The target is a PspA-associated domain-containing protein from Acidimicrobiales.

Target sequence: MIVRILGEGKFEFPESELAKLEALDDMMVKAIESSDEEAFQNALNALIEKVRQEGKPADIENLDPSDLAIPHEGSTLSEVKELLEEGSS

Starting nanobody, numbered sequentially along the chain: EVQLVESGGGLVQPGGSLRLSCAASGFIIRNAVMAWFRQAPGKEREFVAESIPGIPTEYGASVVGRFTMSRDDSKNTVYLQMNSLRAEDTAVYYCAAFRIGSIRYSRRYWGQGTLVTVSS

Backbone model:
Amino acid sequence: MIVRILGEGKFEFPESELAKLEALDDMMVKAIESSDEEAFQNALNALIEKVRQEGKPADIENLDPSDLAIPHEGSTLSEVKELLEEGSS
Amino acid sequence: EVQLVESGGGLVQPGGSLRLSCAASGFIIRNAVMAWFRQAPGKEREFVAESIPGIPTEYGASVVGRFTMSRDDSKNTVYLQMNSLRAEDTAVYYCAAFRIGSIRYSRRYWGQGTLVTVSS
């Protein structure tokens, strides 16, 4: 599967490791719900690092579309919360 | 409910132009990866263009330099301007999208497709 880290690029990521990404994503969402910026930053950084560790940078000639898109390193809780809100103006 | 509705397909002569539209509802395109794909009869679905906010648009090799994808956030709509059309561009063109931010909320949505026929 193709996972894009915004501001960094595309990674070929093994689907067998998807559950680990989902666990880190859950921690990020919980941190957003509790407005805990430090927990949010820790979860986002762990998510990005998992993609870097278990993924392989996609070949520049790889034309496969992105399957997932993760916020750039350094994204704030407020920025990601706004991205996740459905139907907001 | 997420919906993507393509329009603008039709019959055009080689060398001609068409502009496709994809109107989105149920999410804000500013928060989404938006893409165009196409599928010719008897062929696999082919990537055409992908637009991600803040990143230069990426194009498939067969269309680069001829097609331009754009966004209108105020209308929640993306476009595909197709110039210098060729017979091999004949296909059903699909809009696709998924949200940026969280894996839990990432799922790919597809439109119904719009037919483009390039014929003399």

All structures and binding effects here are computational predictions, with no experimental measurements behind them.

The first variant carries p.Ile103Gln in the binder's CDR3. Ile103 rests against target Leu21, Asp25 and Leu68, and its backbone hydrogen-bonds to Asp25. The variant is predicted to bind far more weakly than the parent sequence and is dropped. It cannot be placed reliably on the target, probably because a polar amide is a poor partner for the leucines.

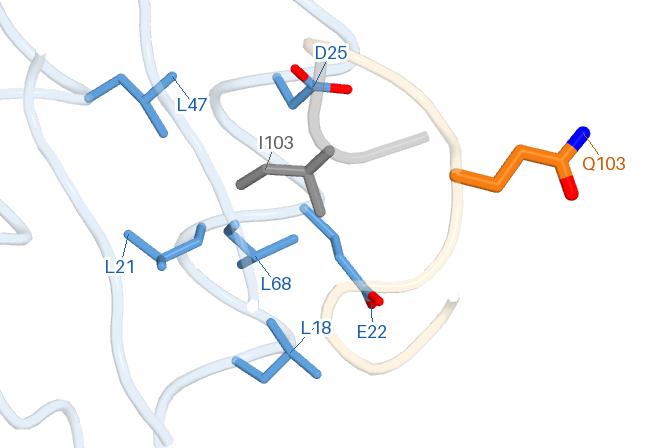
The mutation p.Ile103Gln is overlaid on the parent's pose near target Leu21, Asp25 and Leu68, with the old side chain gray, the new one orange and target residues blue. In every panel, a dashed line is a polar contact in that particular model; the text follows the consensus of the predictions, so the two can differ.

The next variant pairs p.Ile103Glu, at the same leucine-lined site, with p.Tyr105Trp, at a CDR3 residue lacking steady target contact. Predicted binding is far weaker, and the pose is uncertain. A carboxylate among leucines and near the target's acidic Asp25 is a plausible cause, though the tryptophan may contribute.

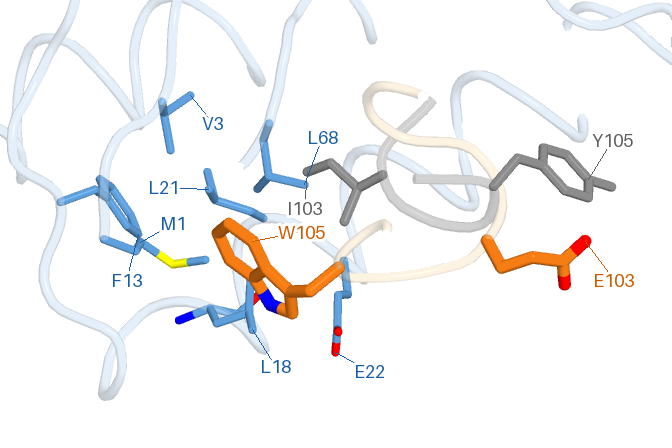
The mutations p.Ile103Glu and p.Tyr105Trp are overlaid on the parent's pose, with target Leu18, Leu21, Glu22 and Leu68.

Two side chains grow in p.Val33Leu and p.Ile100Tyr. The binder's Val33, in CDR1, grazes target Ala69, while its Ile100, in CDR3, lies against Leu6 and Ala69. This variant ranks lower and yields no dependable model of the complex. Crowding around Ala69 could arise from either mutation.

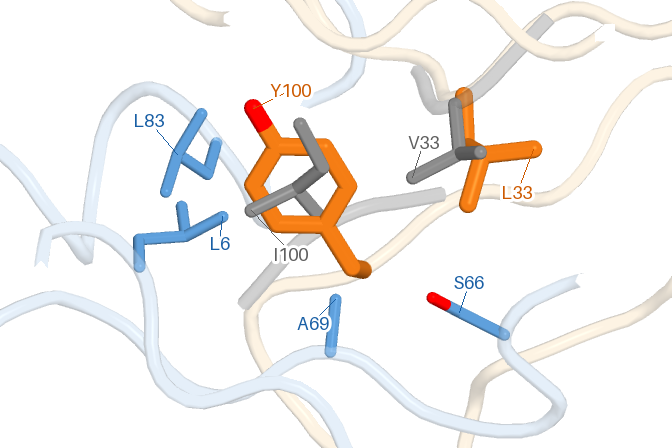
The mutations p.Val33Leu and p.Ile100Tyr are shown with target Leu6, Ser66, Ala69 and Leu83.

In CDR3, p.Arg104Ile replaces a residue that forms a salt bridge with target Asp26 and a backbone hydrogen bond to Asp25. The variant is predicted to bind more weakly. Its placement is unresolved, but isoleucine cannot form a salt bridge, which suggests that positive charge matters beside this acidic helix.

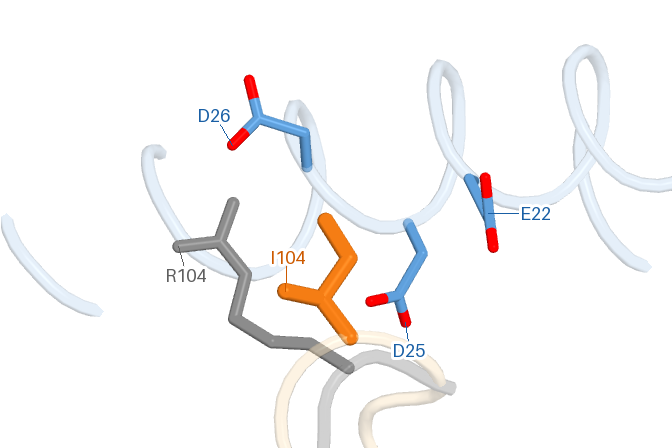
The mutation p.Arg104Ile is shown with target Glu22, Asp25 and Asp26.

Another variant combines p.Ile28Arg in CDR1 with p.Phe98Tyr in CDR3. Binder Ile28 touches target Gly87, and Phe98 lies along the target from Ser66 to Ala69. Predicted binding is weaker, with no trustworthy pose. The added hydroxyl may be hard to accommodate, or arginine may pack less well than isoleucine; the effects cannot be separated.

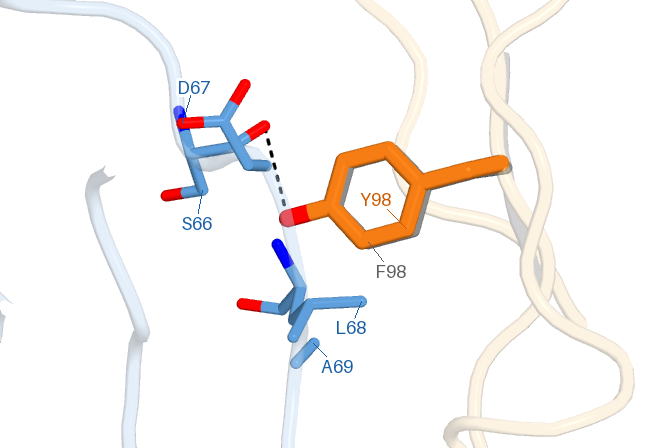
The mutation p.Phe98Tyr is shown with target Ser66, Asp67, Leu68 and Ala69.

The mutations p.Gly26Arg and p.Ser102Tyr come next. Gly26, in CDR1, only brushes target Glu86, whereas Ser102, in CDR3, hydrogen-bonds to Asp25 and contacts Leu84. The variant ranks about level with the parent sequence, which is retained. Binder Arg26 skims the target's tail, and Tyr102 keeps the Leu84 contact without the hydrogen bond. Binder Arg99 loses its salt bridge to target Glu86, but new packing against target Glu22, Pro71 and Glu86 may offset the losses.

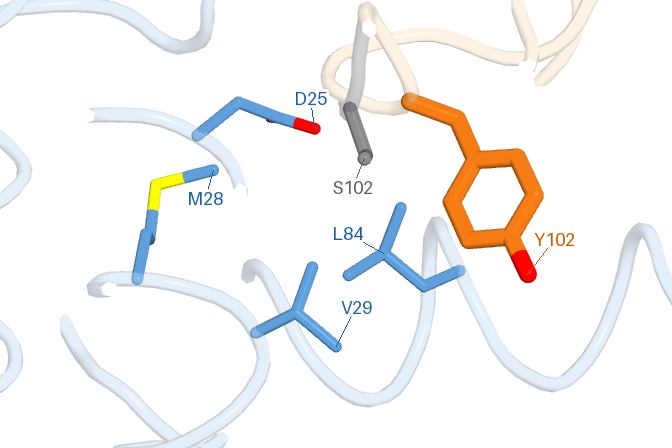
The mutation p.Ser102Tyr is shown with target Asp25, Met28, Val29 and Leu84.

With p.Gly101Ile, a side chain is added where CDR3 makes a backbone-to-backbone hydrogen bond with Ala69 on a target strand. The variant ranks far lower, and no convincing pose emerges. Glycine probably permits a close approach, or a backbone conformation, that a β-branched residue prevents.

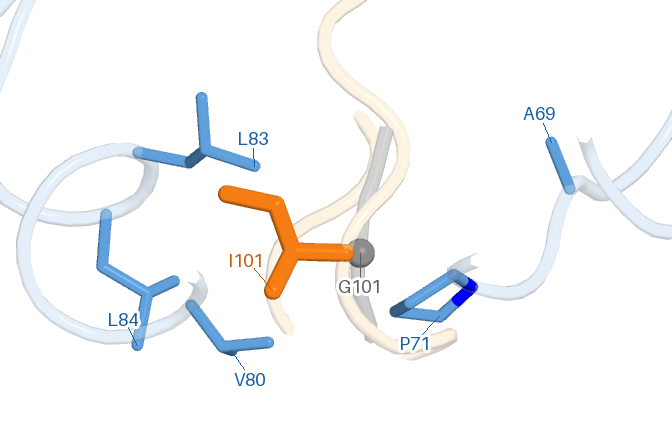
The mutation p.Gly101Ile is shown with target Ala69, Pro71, Val80, Leu83 and Leu84.

The neighboring mutation p.Ile100Glu places a charge where the binder meets target Leu6 and Ala69. Predicted binding is much weaker. The complex is poorly defined, but the likely cost is that of stripping water from a carboxylate against nonpolar surface.

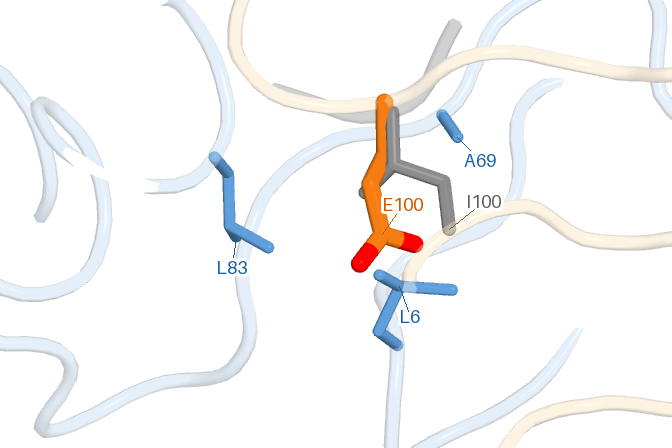
The mutation p.Ile100Glu is shown with target Leu6, Ala69 and Leu83.

In p.Asn31Leu with p.Ile103Pro, the CDR1 residue touching target Leu83 changes along with the CDR3 residue contacting Leu21, Asp25 and Leu68. This variant is predicted to bind far more weakly and has no reliable placement. Proline lacks a backbone NH and constrains the loop, so it could disrupt the hydrogen bond to Asp25, although Leu31 may share responsibility.

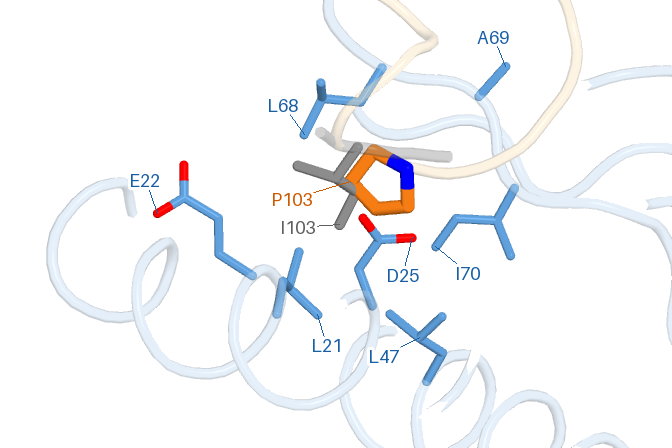
The mutation p.Ile103Pro is shown with target Leu21, Asp25 and Leu68.

Adjacent CDR1 residues trade places in p.Phe27Ile and p.Ile28Phe. Binder Phe27 has no steady target contact, and Ile28 touches Gly87. The variant is predicted to bind more tightly and becomes the parent sequence. Ile27 grazes target Gly87, while Phe28 covers Glu86 and Gly87. In CDR3, Arg104 gains a salt bridge to target Glu33 and contact with Val29, and Tyr105 reaches Leu84. The benefit may come from the broader ring at 28 or from a shift in how the binder sits.

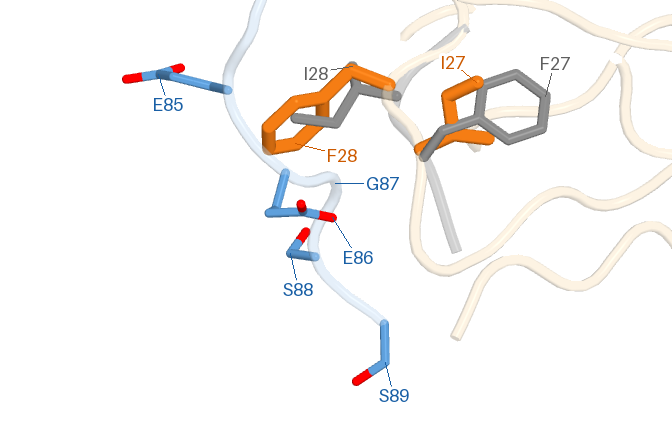
The mutations p.Phe27Ile and p.Ile28Phe are shown with target residues Glu85 to Ser89.

On this background, p.Ile52Thr alters a CDR2 residue that leans against target Arg4. Predicted binding is stronger, and the mutation is carried forward. Thr52 only lightly touches Arg4 and Leu6, so added packing does not explain the gain. A smaller, more polar side chain may be a better neighbor for the charged arginine.

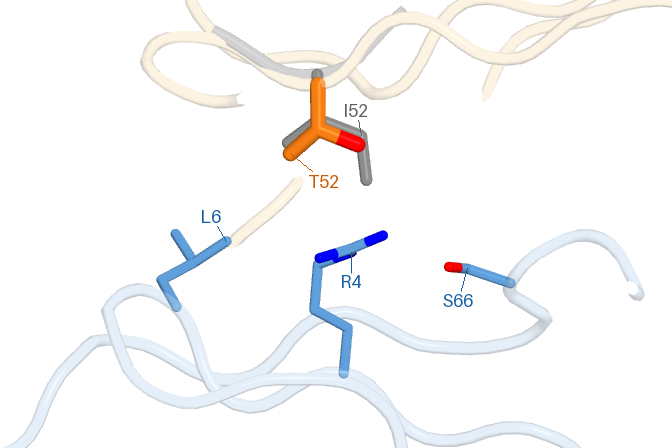
The mutation p.Ile52Thr is shown with target Arg4, Leu6 and Ser66.

The following variant joins p.Phe28Pro to p.Ile55Leu. Binder Phe28 rests on target Glu86, and Ile55, in CDR2, on Arg4. It ranks lower, so neither mutation is kept. Leu55 preserves the Arg4 contact, but Pro28 touches Gly87 instead of Glu86, and binder Ile100 loses target Leu6. Removing the aromatic ring is a reasonable, unproven explanation.

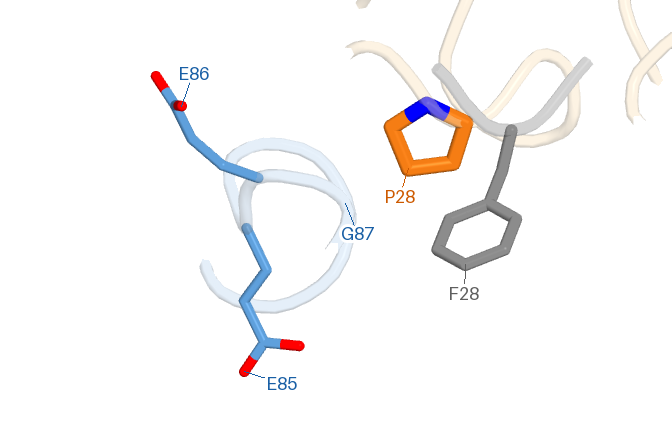
The mutation p.Phe28Pro is shown with target Glu85, Glu86 and Gly87.

Next, p.Tyr59Ile accompanies p.Ile103Tyr. Tyr59, in CDR2, makes glancing contact with target Leu63, while binder Ile103 still meets Leu21, Asp25 and Leu68. The variant ranks higher and becomes the parent sequence. Ile59 remains marginal to the interface. Tyr103 gives up Leu21 but reaches target Met1, Leu18 and Glu22, keeping Leu68, Asp25 and the backbone hydrogen bond. Its wider reach may help, but the gain belongs to the pair.

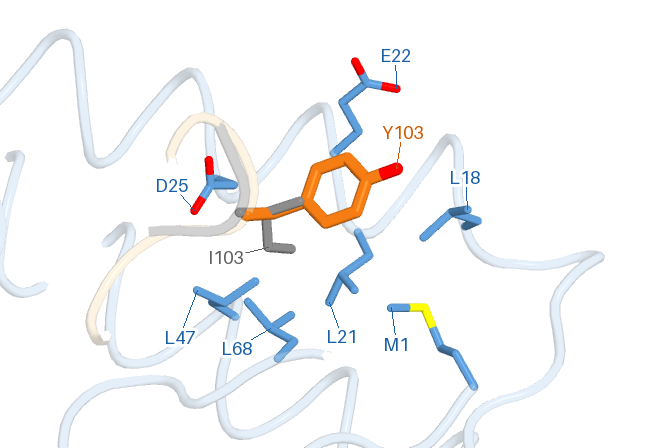
The mutation p.Ile103Tyr is shown with target Met1, Leu18, Glu22, Asp25 and Leu68.

The reversion p.Tyr103Ile is then combined with p.Ser102Leu. These replace the ring spanning target Met1 to Leu68 and the serine that hydrogen-bonds to Asp25 and touches Leu84. Predicted binding is essentially unchanged, and the parent sequence stays. Leu102 trades the hydrogen bond for packing that extends to target Met28, Val29, Ile32 and Val80. Binder Ile103 contacts Leu21, Asp25, Leu68 and Ile70, while Tyr105 loses Val29. The new nonpolar contacts may balance those surrendered.

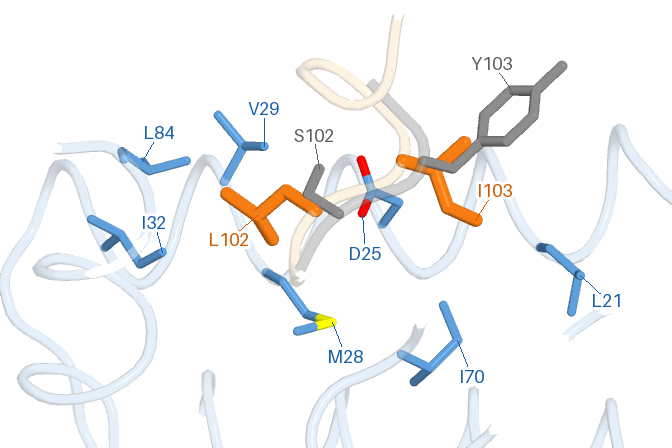
The mutations p.Ser102Leu and p.Tyr103Ile are shown with target Leu21, Asp25, Met28, Val29 and Leu84.

A further variant pairs p.Ser102Leu with p.Ile59Tyr, again replacing the serine bonded to target Asp25, along with the isoleucine that brushes Leu63. It is predicted to bind more weakly and is set aside. Tyr59 stays peripheral, and Leu102 contacts only target Asp25, Met28 and Leu84. Binder Tyr103 loses packing against Met1 and Asp25, and Tyr105 loses Val29. Leucine may fit less well beside tyrosine than beside isoleucine, or position 59 may matter more than its contacts suggest.

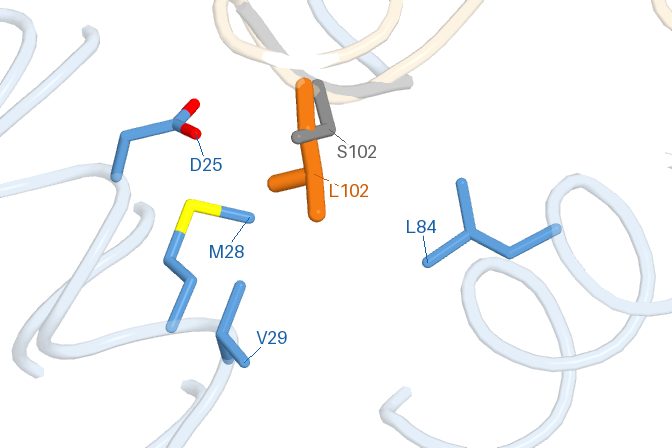
The mutation p.Ser102Leu is shown with target Asp25, Met28, Val29 and Leu84.

The combination of p.Phe28Ser and p.Tyr103Ile removes the binder's ring on target Glu86 and Gly87 and its ring near Met1, Leu18 and Glu22. The variant ranks far lower. Ser28 scarcely reaches the target, and Ile103 returns to Leu21, Asp25 and Leu68. Because Ile103 is tolerated alongside Leu102, losing Phe28 is the likelier cause, though neither mutation is tested alone.

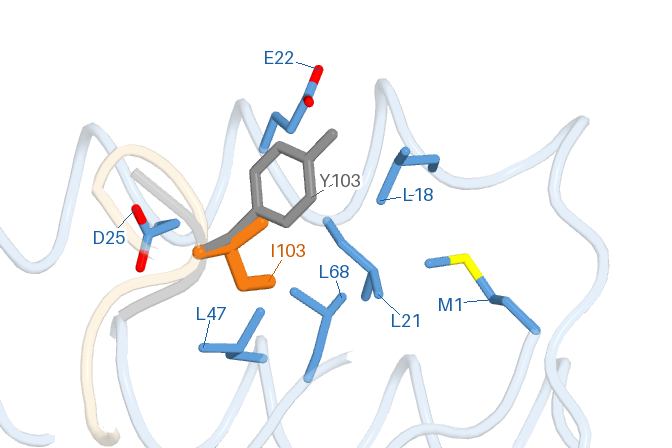
The mutation p.Tyr103Ile is shown with target Met1, Leu18, Leu21, Glu22, Asp25 and Leu68.

The best design carries p.Phe27Ile, p.Ile28Phe, p.Ile52Thr, p.Tyr59Ile and p.Ile103Tyr. It has a confidently modelled interface and is predicted to bind far more tightly than the starting nanobody.

Final sequence: EVQLVESGGGLVQPGGSLRLSCAASGIFIRNAVMAWFRQAPGKEREFVAESTPGIPTEIGASVVGRFTMSRDDSKNTVYLQMNSLRAEDTAVYYCAAFRIGSYRYSRRYWGQGTLVTVSS

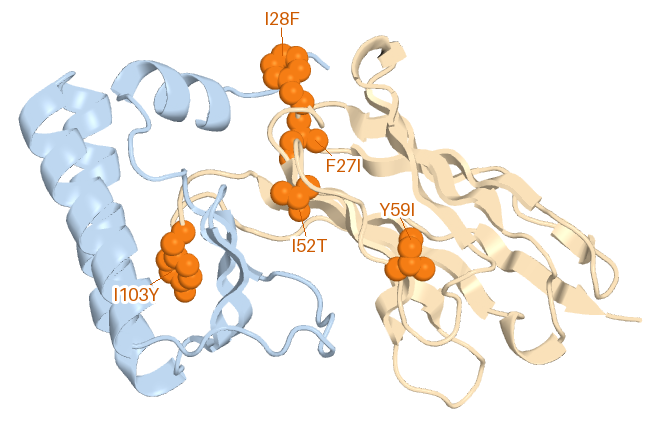
The final complex is shown with the target pale blue, the binder pale orange and side chains that differ from the start as orange spheres.

The predictions favor a binder whose CDR3 fits closely between the target's Asp67–Ala69 strand and the helix bearing Asp25. In that loop they favor phenylalanine at 98, a nonpolar residue such as isoleucine at 100, glycine at 101, and tyrosine or isoleucine at 103. Serine suits 102, where larger residues are tolerated in some combinations. Arginine at 104 complements target Asp26 and Glu33. Outside CDR3, the preferred design has an aromatic ring at 28 against target Glu86 and Gly87, and a small polar threonine at 52 near Arg4.

Other modelled contacts are never varied, so their importance is untested. Binder Phe37 and Phe47 cover target Pro65, Glu50 hydrogen-bonds to Ser66, Glu58 pairs with Arg4 and Lys10, and Arg108 pairs with Asp67.

The predictions argue most directly against glutamine at binder position 103, negative charge at 100, bulk at 101 and loss of the positive charge at 104. Glutamate or proline at 103 and serine or proline at 28 also appear unfavorable, though that evidence comes only from paired mutations.